The target is a TfoX/Sxy family protein from Rhodobacterales, possibly a single domain of it.

Target sequence: MFGGLAIYADGNIFALLMGSGNLMLKAKGDLAQALQDEGCTQFTYNTKSKIPTAMPYWTLPDAAMDDHELACGWARGSLRQNS

Its site combines strand residues, including Tyr8, Ile13, Leu16 and Lys26, with loop residues, including Gly4, Lys28, Phe43, Tyr45 and the stretch from Lys50 to Tyr57. The binder is a 115-residue nanobody.

Starting design: QVQLVESGGALVQPGGSLRLSCAASGFTSIPSEIRWYRQAPGKEREWVAGMLPFLNETSYEDSVKGRFTISRDDARNTVYLQMNSLKPEDTAVYYCNVDDGGDYWGQGTQVTVSS

In silico complex, binder last:
Amino acid sequence: MFGGLAIYADGNIFALLMGSGNLMLKAKGDLAQALQDEGCTQFTYNTKSKIPTAMPYWTLPDAAMDDHELACGWARGSLRQNS
Amino acid sequence: QVQLVESGGALVQPGGSLRLSCAASGFTSIPSEIRWYRQAPGKEREWVAGMLPFLNETSYEDSVKGRFTISRDDARNTVYLQMNSLKPEDTAVYYCNVDDGGDYWGQGTQVTVSS
């Protein structure tokens, strides 16, 4: 149905790499709000037999896709929240 | 309201197998992540196995790889942990956990591996 890889640190998932090549960051609470404020998109999982469900995974801001230090900053935030 | 109930724990000889069940109720949608943890007496709870049902992704702690298998029956809202080649070191209370906005835990089921 849906392709992708989970990315772990010390047994904790903090990111997904989607089959499309998109990186998504696990985020809840304040971190999720920060990503939303940056215009990021929350992943929603849909099937015809289930209510669509918002998953705690978010796109990264476009600036982070071209800036390794920005990307790492967001990733460290996820690791701290989800470990 | 959401509930998780583990079952299937038993006394088993070394080398034996068990299948644990975690029955979920009260969920209205697919959970984002499902995990098994275990806690031996006097030790901290440790992660054993996990899955993301929407990706069919599974993962295992190194000491159980190749021996334990996590799976899910969507129709029954039940998660399983198949445990093969059991060792005395696997003795613990096993808990299922759903991490999906809220952090939900079952009561645990005791697994004892002993002759």
């Amino acid at each position: 149905m849906f392709g992708g890889l989970a990315i772990y640190a010390d047994g904790n998932i903090f990111a997904l790499l989607m089959g499309s090549g998109n990186l998504m960051l696990k985020a809840k609470g304040d971190l999720a709000q920060a990503l939303q404020d940056e215009g990021c998109t929350q992943f929603t999982y849909n099937t015809k037999s289930k209510i669509p469900t918002a998953m705690p995974y978010w796109t990264l801001p476009d600036a982070a896709m071209d800036d390794h230090e920005l990307a790492c900053g967001w990733a460290r935030g996820s690791l701290r929240q989800n470990s | 309201q959401v509930q998780l109930v583990e079952s299937g724990g038993a006394l088993v000889q070394p080398g034996g197998s068990l299948r644990l069940s975690c029955a979920a109720s009260g969920f209205t949608s697919i959970p984002s992540e499902i995990r098994w943890y275990r806690q031996a007496p006097g030790k901290e709870r440790e992660w054993v196995a996990g899955m993301l049902p929407f990706l069919n992704e599974t993962s295992y702690e190194d000491s159980v790889k190749g021996r334990f298998t996590i799976s899910r029956d969507d129709a029954r809202n039940t998660v399983y942990l198949q445990m093969n080649s059991l060792k005395p070191e696997d003795t613990a209370v096993y808990y299922c956990n759903v991490d999906d906005g809220g952090d939900y835990w079952g009561q645990g089921t005791q697994v004892t591996v002993s002759s």

Numbering runs sequentially along each chain and follows no antibody scheme. All structures and binding effects here are computed, not measured in a laboratory.

## Mutant 1

Problem: Does S59E, in CDR2, enhance predicted affinity over the starting design?

Solution: No, predicted affinity is comparable. The binder's Ser59 hydrogen-bonds to target Tyr8 and rests against it. Glutamate keeps only the packing, so the hydrogen bond seems dispensable. The starting design remains the running best.

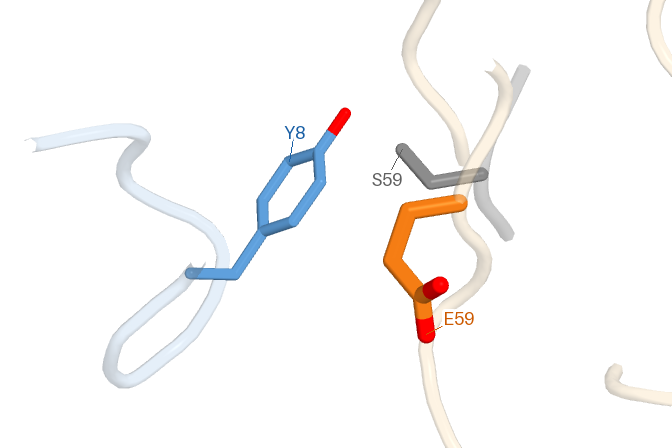
S59E beside target Tyr8, with the old side chain gray, the new one orange and target residues blue. In every panel, a dashed line is a polar contact in that particular model; only those that persist from model to model count as bonds in the text.

## Mutant 2

Problem: What verdict would you give I30L and E33Y in CDR1, combined with F54W and S59K in CDR2?

Solution: Unfavourable; predicted binding goes down. No reliable pose emerges, and the set is dropped. Tyrosine cannot keep the salt bridge from binder Glu33 to target Lys26, which may matter, but contacts with target Tyr45, Leu16 and Tyr8 are at stake too.

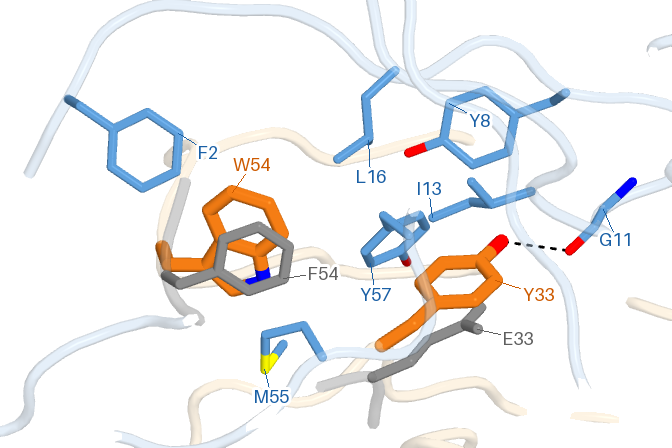
F54W and E33Y with target Tyr8, Ile13, Leu16, Met55 and Tyr57.

## Mutant 3

Problem: Does D99E, in CDR3, make a weaker or stronger partner for the target?

Solution: Stronger, the prediction suggests. Both acids form salt bridges with target Lys26 and Lys28, but glutamate is one methylene longer and may reach them more comfortably. Binder Ile30 also gains contact with target Thr53. This mutant becomes the running best.

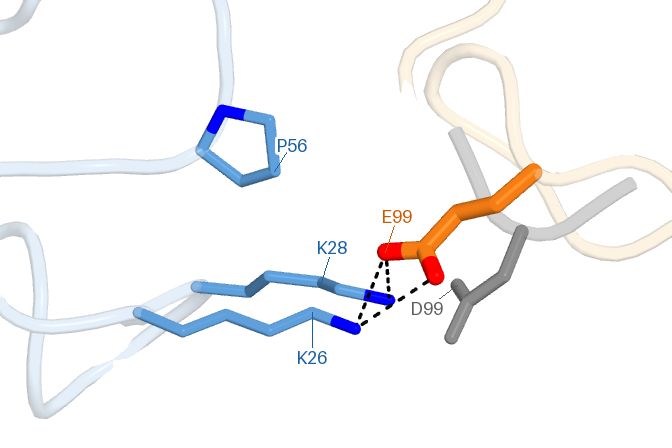
D99E with target Lys26, Lys28 and Pro56.

## Mutant 4

Problem: Only mutants predicted to improve binding fit the budget. Does T28P, in CDR1, qualify?

Solution: It doesn't; predicted binding is flat. Neither threonine nor proline holds a lasting target contact here, and binder Ile30 slips off target Thr53 at little apparent cost. The mutation is not kept.

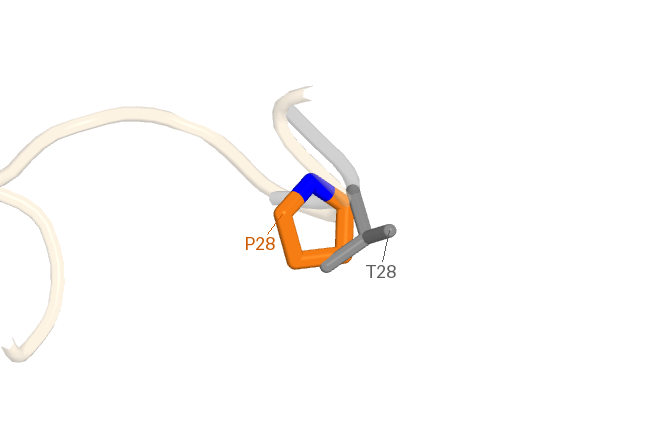
T28P, with no target residue near enough to draw.

## Mutant 5

Problem: Do S29Y and I30L in CDR1, with L52I and F54Y in CDR2, enhance predicted affinity over the running best?

Solution: No, predicted affinity is greatly diminished. The complex cannot be modelled with confidence, and the set is discarded. The original residues lie against target Thr53, Tyr45, Ile13 and a largely hydrophobic patch around Leu16. Reshaping so many contacts may spoil the fit, though no single mutation can be blamed.

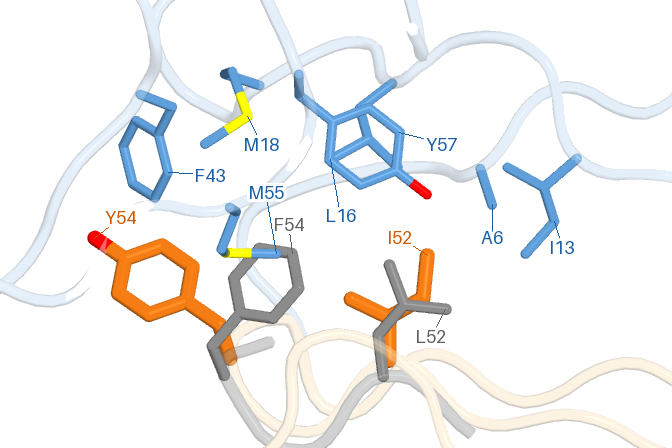
F54Y and L52I with target Ile13, Leu16, Phe43, Met55 and Tyr57.

## Mutant 6

Problem: What is your verdict on R35I in CDR1 together with L52I in CDR2?

Solution: Very unfavourable; predicted binding falls steeply. Binder Arg35 sits near the like charge of target Lys26, so removing it looks helpful, yet no dependable pose results. Isoleucine branches closer to the backbone than binder Leu52 and may fit target Ile13 poorly, but the two effects cannot be separated. Neither mutation is kept.

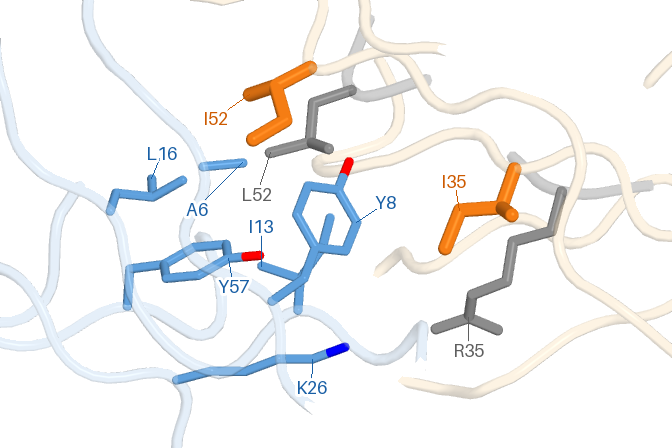
L52I and R35I with target Tyr8, Ile13, Leu16 and Lys26.

## Mutant 7

Problem: Is the I30V mutant, altered in CDR1, a weaker or stronger partner?

Solution: Apparently neither, as modelled. Binder Ile30 touches target Tyr45 and Thr53. The smaller valine keeps Tyr45 and exchanges Thr53 for target Thr47 and Met55, seemingly an even trade. Isoleucine stays.

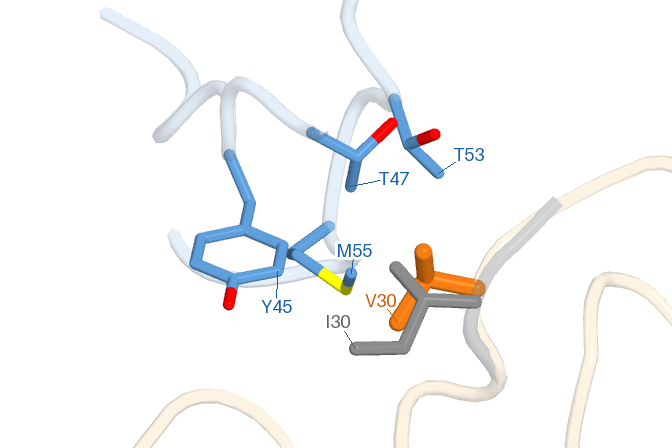
I30V with target Tyr45, Thr47, Thr53 and Met55.

## Mutant 8

Problem: Does L55R, in CDR2, qualify for a budget reserved for predicted improvements?

Solution: It doesn't; predicted binding drops sharply. Binder Leu55 nestles against target Phe2, Gly4 and Leu16, whereas arginine yields no trustworthy pose. A long, charged side chain probably suits this nonpolar surface badly. Leucine stays.

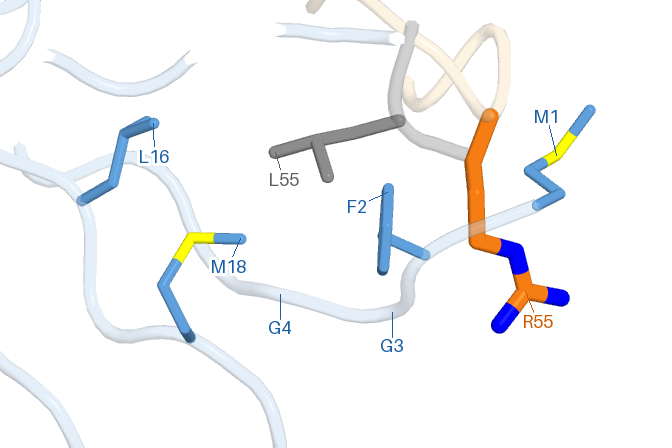
L55R, laid onto the earlier design's pose, with target Phe2, Gly3, Gly4 and Leu16.

## Mutant 9

Problem: Do F54W and S59E, both in CDR2, enhance predicted affinity over the running best?

Solution: Yes, predicted affinity is enhanced. Tryptophan meets the same target residues as phenylalanine (Leu16, Phe43, Tyr45, Met55 and Tyr57), and its larger ring may fill the patch better. Binder Glu59 gives up serine's hydrogen bond but still leans on target Tyr8, now joined by framework Trp47. S59E alone was neutral earlier, which points to tryptophan, although F54W is never tested alone. Both mutations enter the running best.

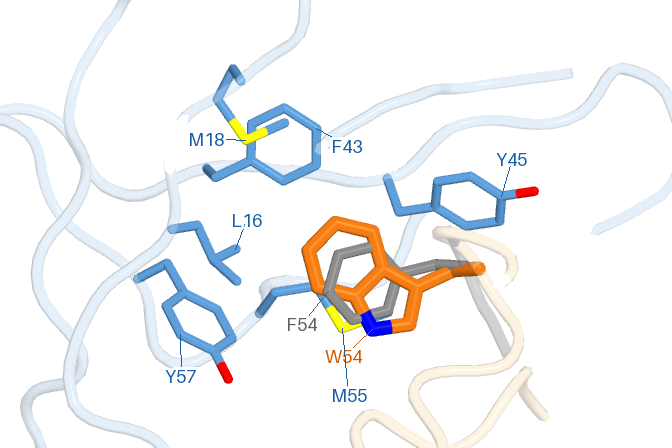
F54W with target Leu16, Phe43, Tyr45, Met55 and Tyr57.

## Mutant 10

Problem: How would you judge W54F, E57D and E59S in CDR2, plus E99D in CDR3?

Solution: Very unfavourable; predicted binding goes far down. Three of these mutations undo the changes adopted so far, keeping their target partners but plausibly fitting less well. The fourth swaps binder Glu57's packing against target Gly4 and Leu5 for an aspartate hydrogen bond to target Tyr8. That bond does not rescue the set, which is dropped.

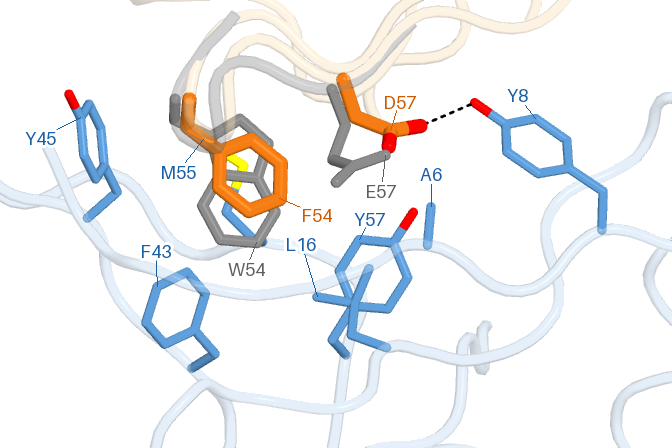
W54F and E57D with target Ala6, Tyr8, Leu16, Phe43 and Tyr57.

## Mutant 11

Problem: Does L52G, in CDR2, give a weaker or stronger partner?

Solution: Much weaker, by prediction. Glycine removes the side chain that covers target Ile13, and no convincing pose remains. Lost hydrophobic contact and a floppier loop could both contribute. Leucine is retained.

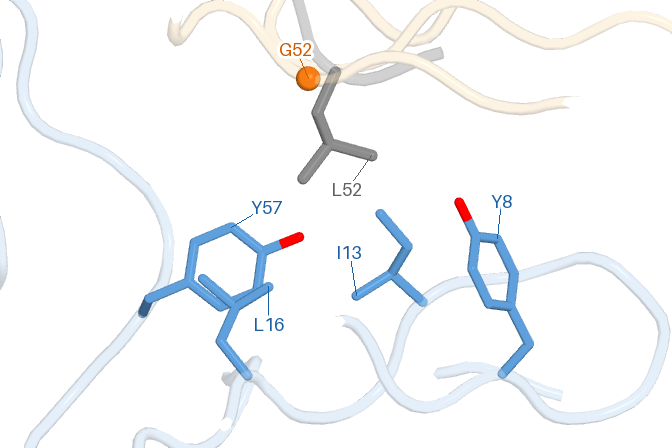
L52G with target Tyr8, Ile13, Leu16 and Tyr57.

## Mutant 12

Problem: If the budget covers only predicted gains, does S29G, in CDR1, qualify?

Solution: It doesn't; predicted binding is level. Binder Ser29 touches target Thr53, while glycine makes no persistent contact, so serine's side chain seems to contribute little. The running best is unchanged.

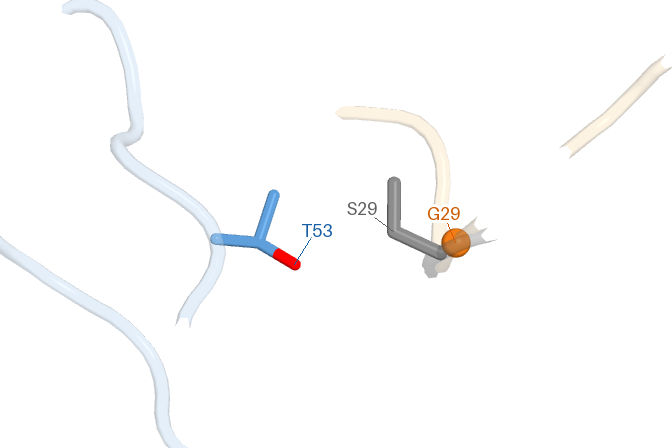
S29G beside target Thr53.

## Mutant 13

Problem: Is predicted affinity enhanced by S29D in CDR1, L55I and E57G in CDR2, and E99D in CDR3?

Solution: No, it is greatly diminished in the model. Binder Asp29 adds hydrogen bonds to target Thr47 and Ser49. However, binder Ile55 loses target Gly3, Gly57 only grazes target Gly4, and position 99 keeps its salt bridges but returns to the less favoured aspartate. These changes may together outweigh the new bonds. None is kept.

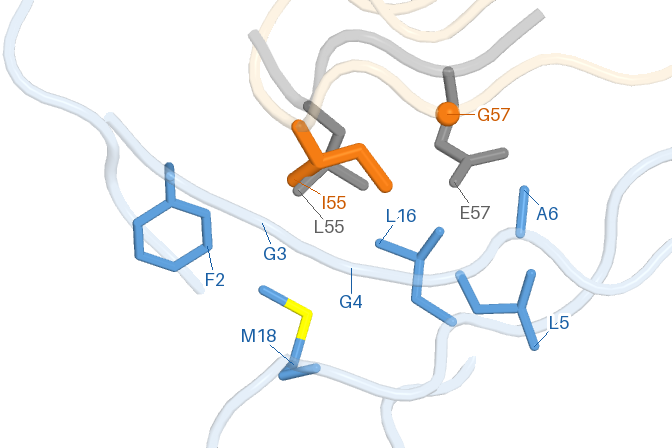
L55I and E57G with target Phe2, Gly3, Gly4, Leu5 and Leu16.

## Mutant 14

Problem: What verdict would you give S29R in CDR1 with L55Y in CDR2?

Solution: Very unfavourable; predicted binding plunges. The model finds no reliable pose, and the pair is dropped. Tyrosine may be too bulky where binder Leu55 meets target Phe2 to Gly4 and Leu16, but placing arginine by target Thr53 could also contribute.

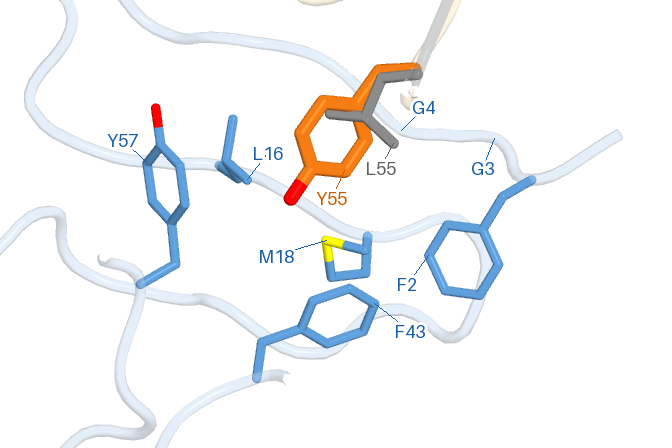
L55Y, laid onto the earlier design's pose, with target Phe2, Gly3, Gly4 and Leu16.

## Mutant 15

Problem: Do S29Q in CDR1 and W54S in CDR2 make a weaker or stronger partner?

Solution: Far weaker, the computation suggests. No credible pose is found. A small, polar serine cannot cover the target patch around Leu16, Phe43 and Tyr57 as binder Trp54 does. That is the likelier cause, though glutamine's effect near target Thr53 is not isolated. Both mutations are set aside.

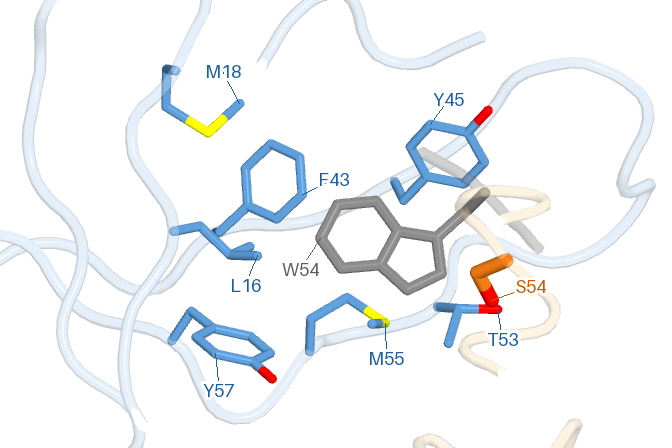
W54S with target Leu16, Phe43, Tyr45, Met55 and Tyr57.

## Mutant 16

Problem: Does S29T, in CDR1, earn a place in a budget for predicted improvements?

Solution: It doesn't; predicted binding is about the same. Threonine touches target Thr53 just as serine does, and its extra methyl group finds no new partner. Serine stays.

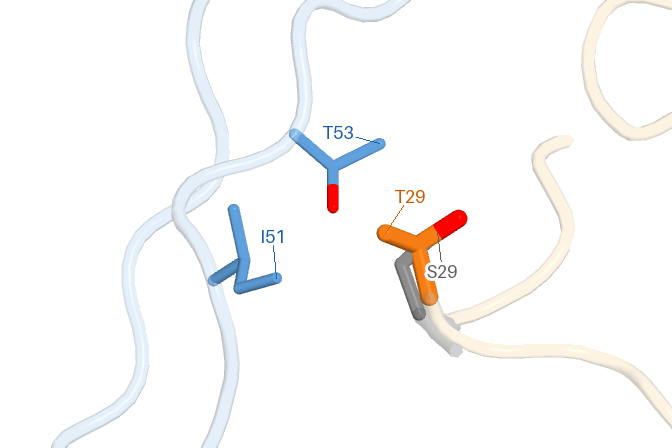
S29T with target Ile51 and Thr53.

## Mutant 17

Problem: Do L55W and E59N, both in CDR2, enhance predicted affinity over the running best?

Solution: No, predicted affinity is greatly diminished. Binder Trp55 reaches beyond leucine to target Met18, Phe43, Met55 and Tyr57 and hydrogen-bonds to the backbone of target Gly3, while binder Asn59 keeps contact with target Tyr8. Yet binder Ser29, Ile30 and Trp47 lose their contacts with target Thr53, Tyr45 and Tyr8, respectively. The large ring may push the binder out of position, though asparagine's share is unknown. The pair is dropped.

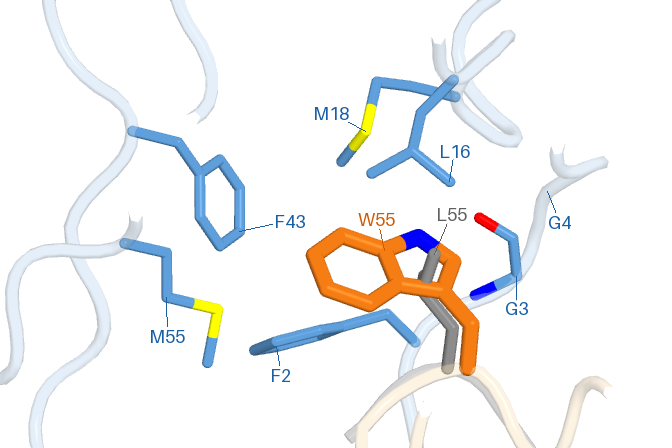
L55W with target Phe2, Gly3, Leu16, Met18, Phe43 and Met55.

## Mutant 18

Problem: What is your verdict on E99V, in CDR3?

Solution: Very unfavourable; predicted binding falls a long way. Valine cannot form the salt bridges to target Lys26 and Lys28, and the binder adopts a different pose, with Val99 against target Tyr45 and Ile51. The charge pairing probably anchors the original orientation. Glutamate stays.

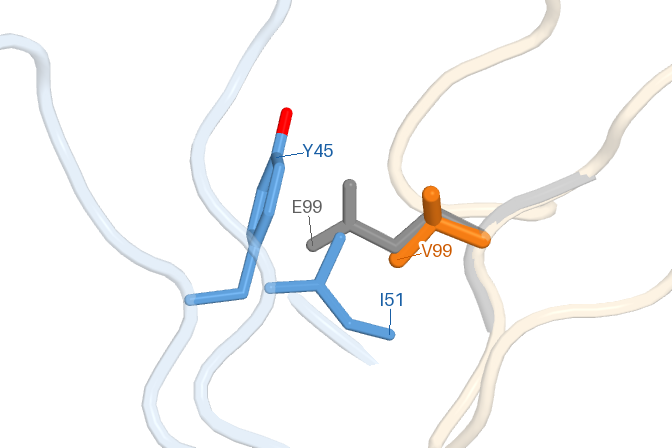
E99V with target Tyr45 and Ile51, the old binder laid onto the new pose.

## Mutant 19

Problem: Do T28P and S29G in CDR1, with D100Y and G101Y in CDR3, make a weaker or stronger partner?

Solution: Stronger, according to the prediction. Binder positions 28, 100 and 101 previously had no stable target contact. Now both tyrosines lie against target Thr53, and Tyr101 also touches target Ala54 and hydrogen-bonds to its backbone. Binder Pro28 rests on target Ile51, with a hydrogen bond between their backbones, while binder Gly29 only brushes that loop. T28P and S29G were each neutral alone, so the tyrosines may supply the gain, or the mutations may cooperate. All four are carried forward.

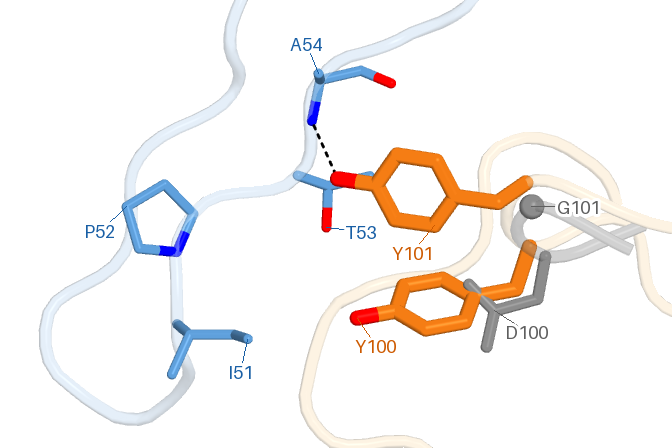
G101Y and D100Y with target Ile51, Pro52, Thr53 and Ala54.

## The overall best

Mutant 19 is the overall best, predicted to bind far better than the starting design, with a confidently modelled interface. It carries T28P, S29G, F54W, S59E, D99E, D100Y and G101Y.

Final design: QVQLVESGGALVQPGGSLRLSCAASGFPGIPSEIRWYRQAPGKEREWVAGMLPWLNETEYEDSVKGRFTISRDDARNTVYLQMNSLKPEDTAVYYCNVEYYGDYWGQGTQVTVSS

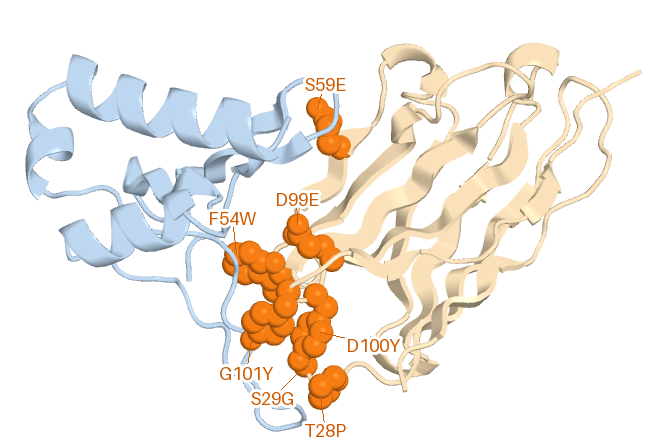
The whole final complex, with the target pale blue, the binder pale orange and side chains that differ from the start as orange spheres.

The predictions favour a hydrophobic core in CDR2: a large aromatic at binder position 54, preferably tryptophan, against target Leu16, Phe43, Tyr45, Met55 and Tyr57, flanked by Leu52 on target Ile13 and Leu55 on target Gly4 and Leu16. They also favour an acid at position 99, glutamate over aspartate, facing target Lys26 and Lys28. Binder Glu33 pairs with target Lys26 too, and Glu57 packs against target Gly4 and Leu5, though neither is tested alone.

Along the target loop from Ile51 to Ala54, the favoured combination is binder Pro28 and Gly29 with tyrosines at 100 and 101. Binder position 29 also tolerates serine or threonine, 30 takes isoleucine or valine, and 59 takes serine or glutamate.

The predictions argue against removing the charge at 99, stripping the side chain from 52 or putting arginine at 55. Serine at 54, bulky rings at 55 and large side chains at 29 also warrant caution, although they appear only in combinations. Extra contacts seem to offer little when they come at the expense of those already holding the binder in place.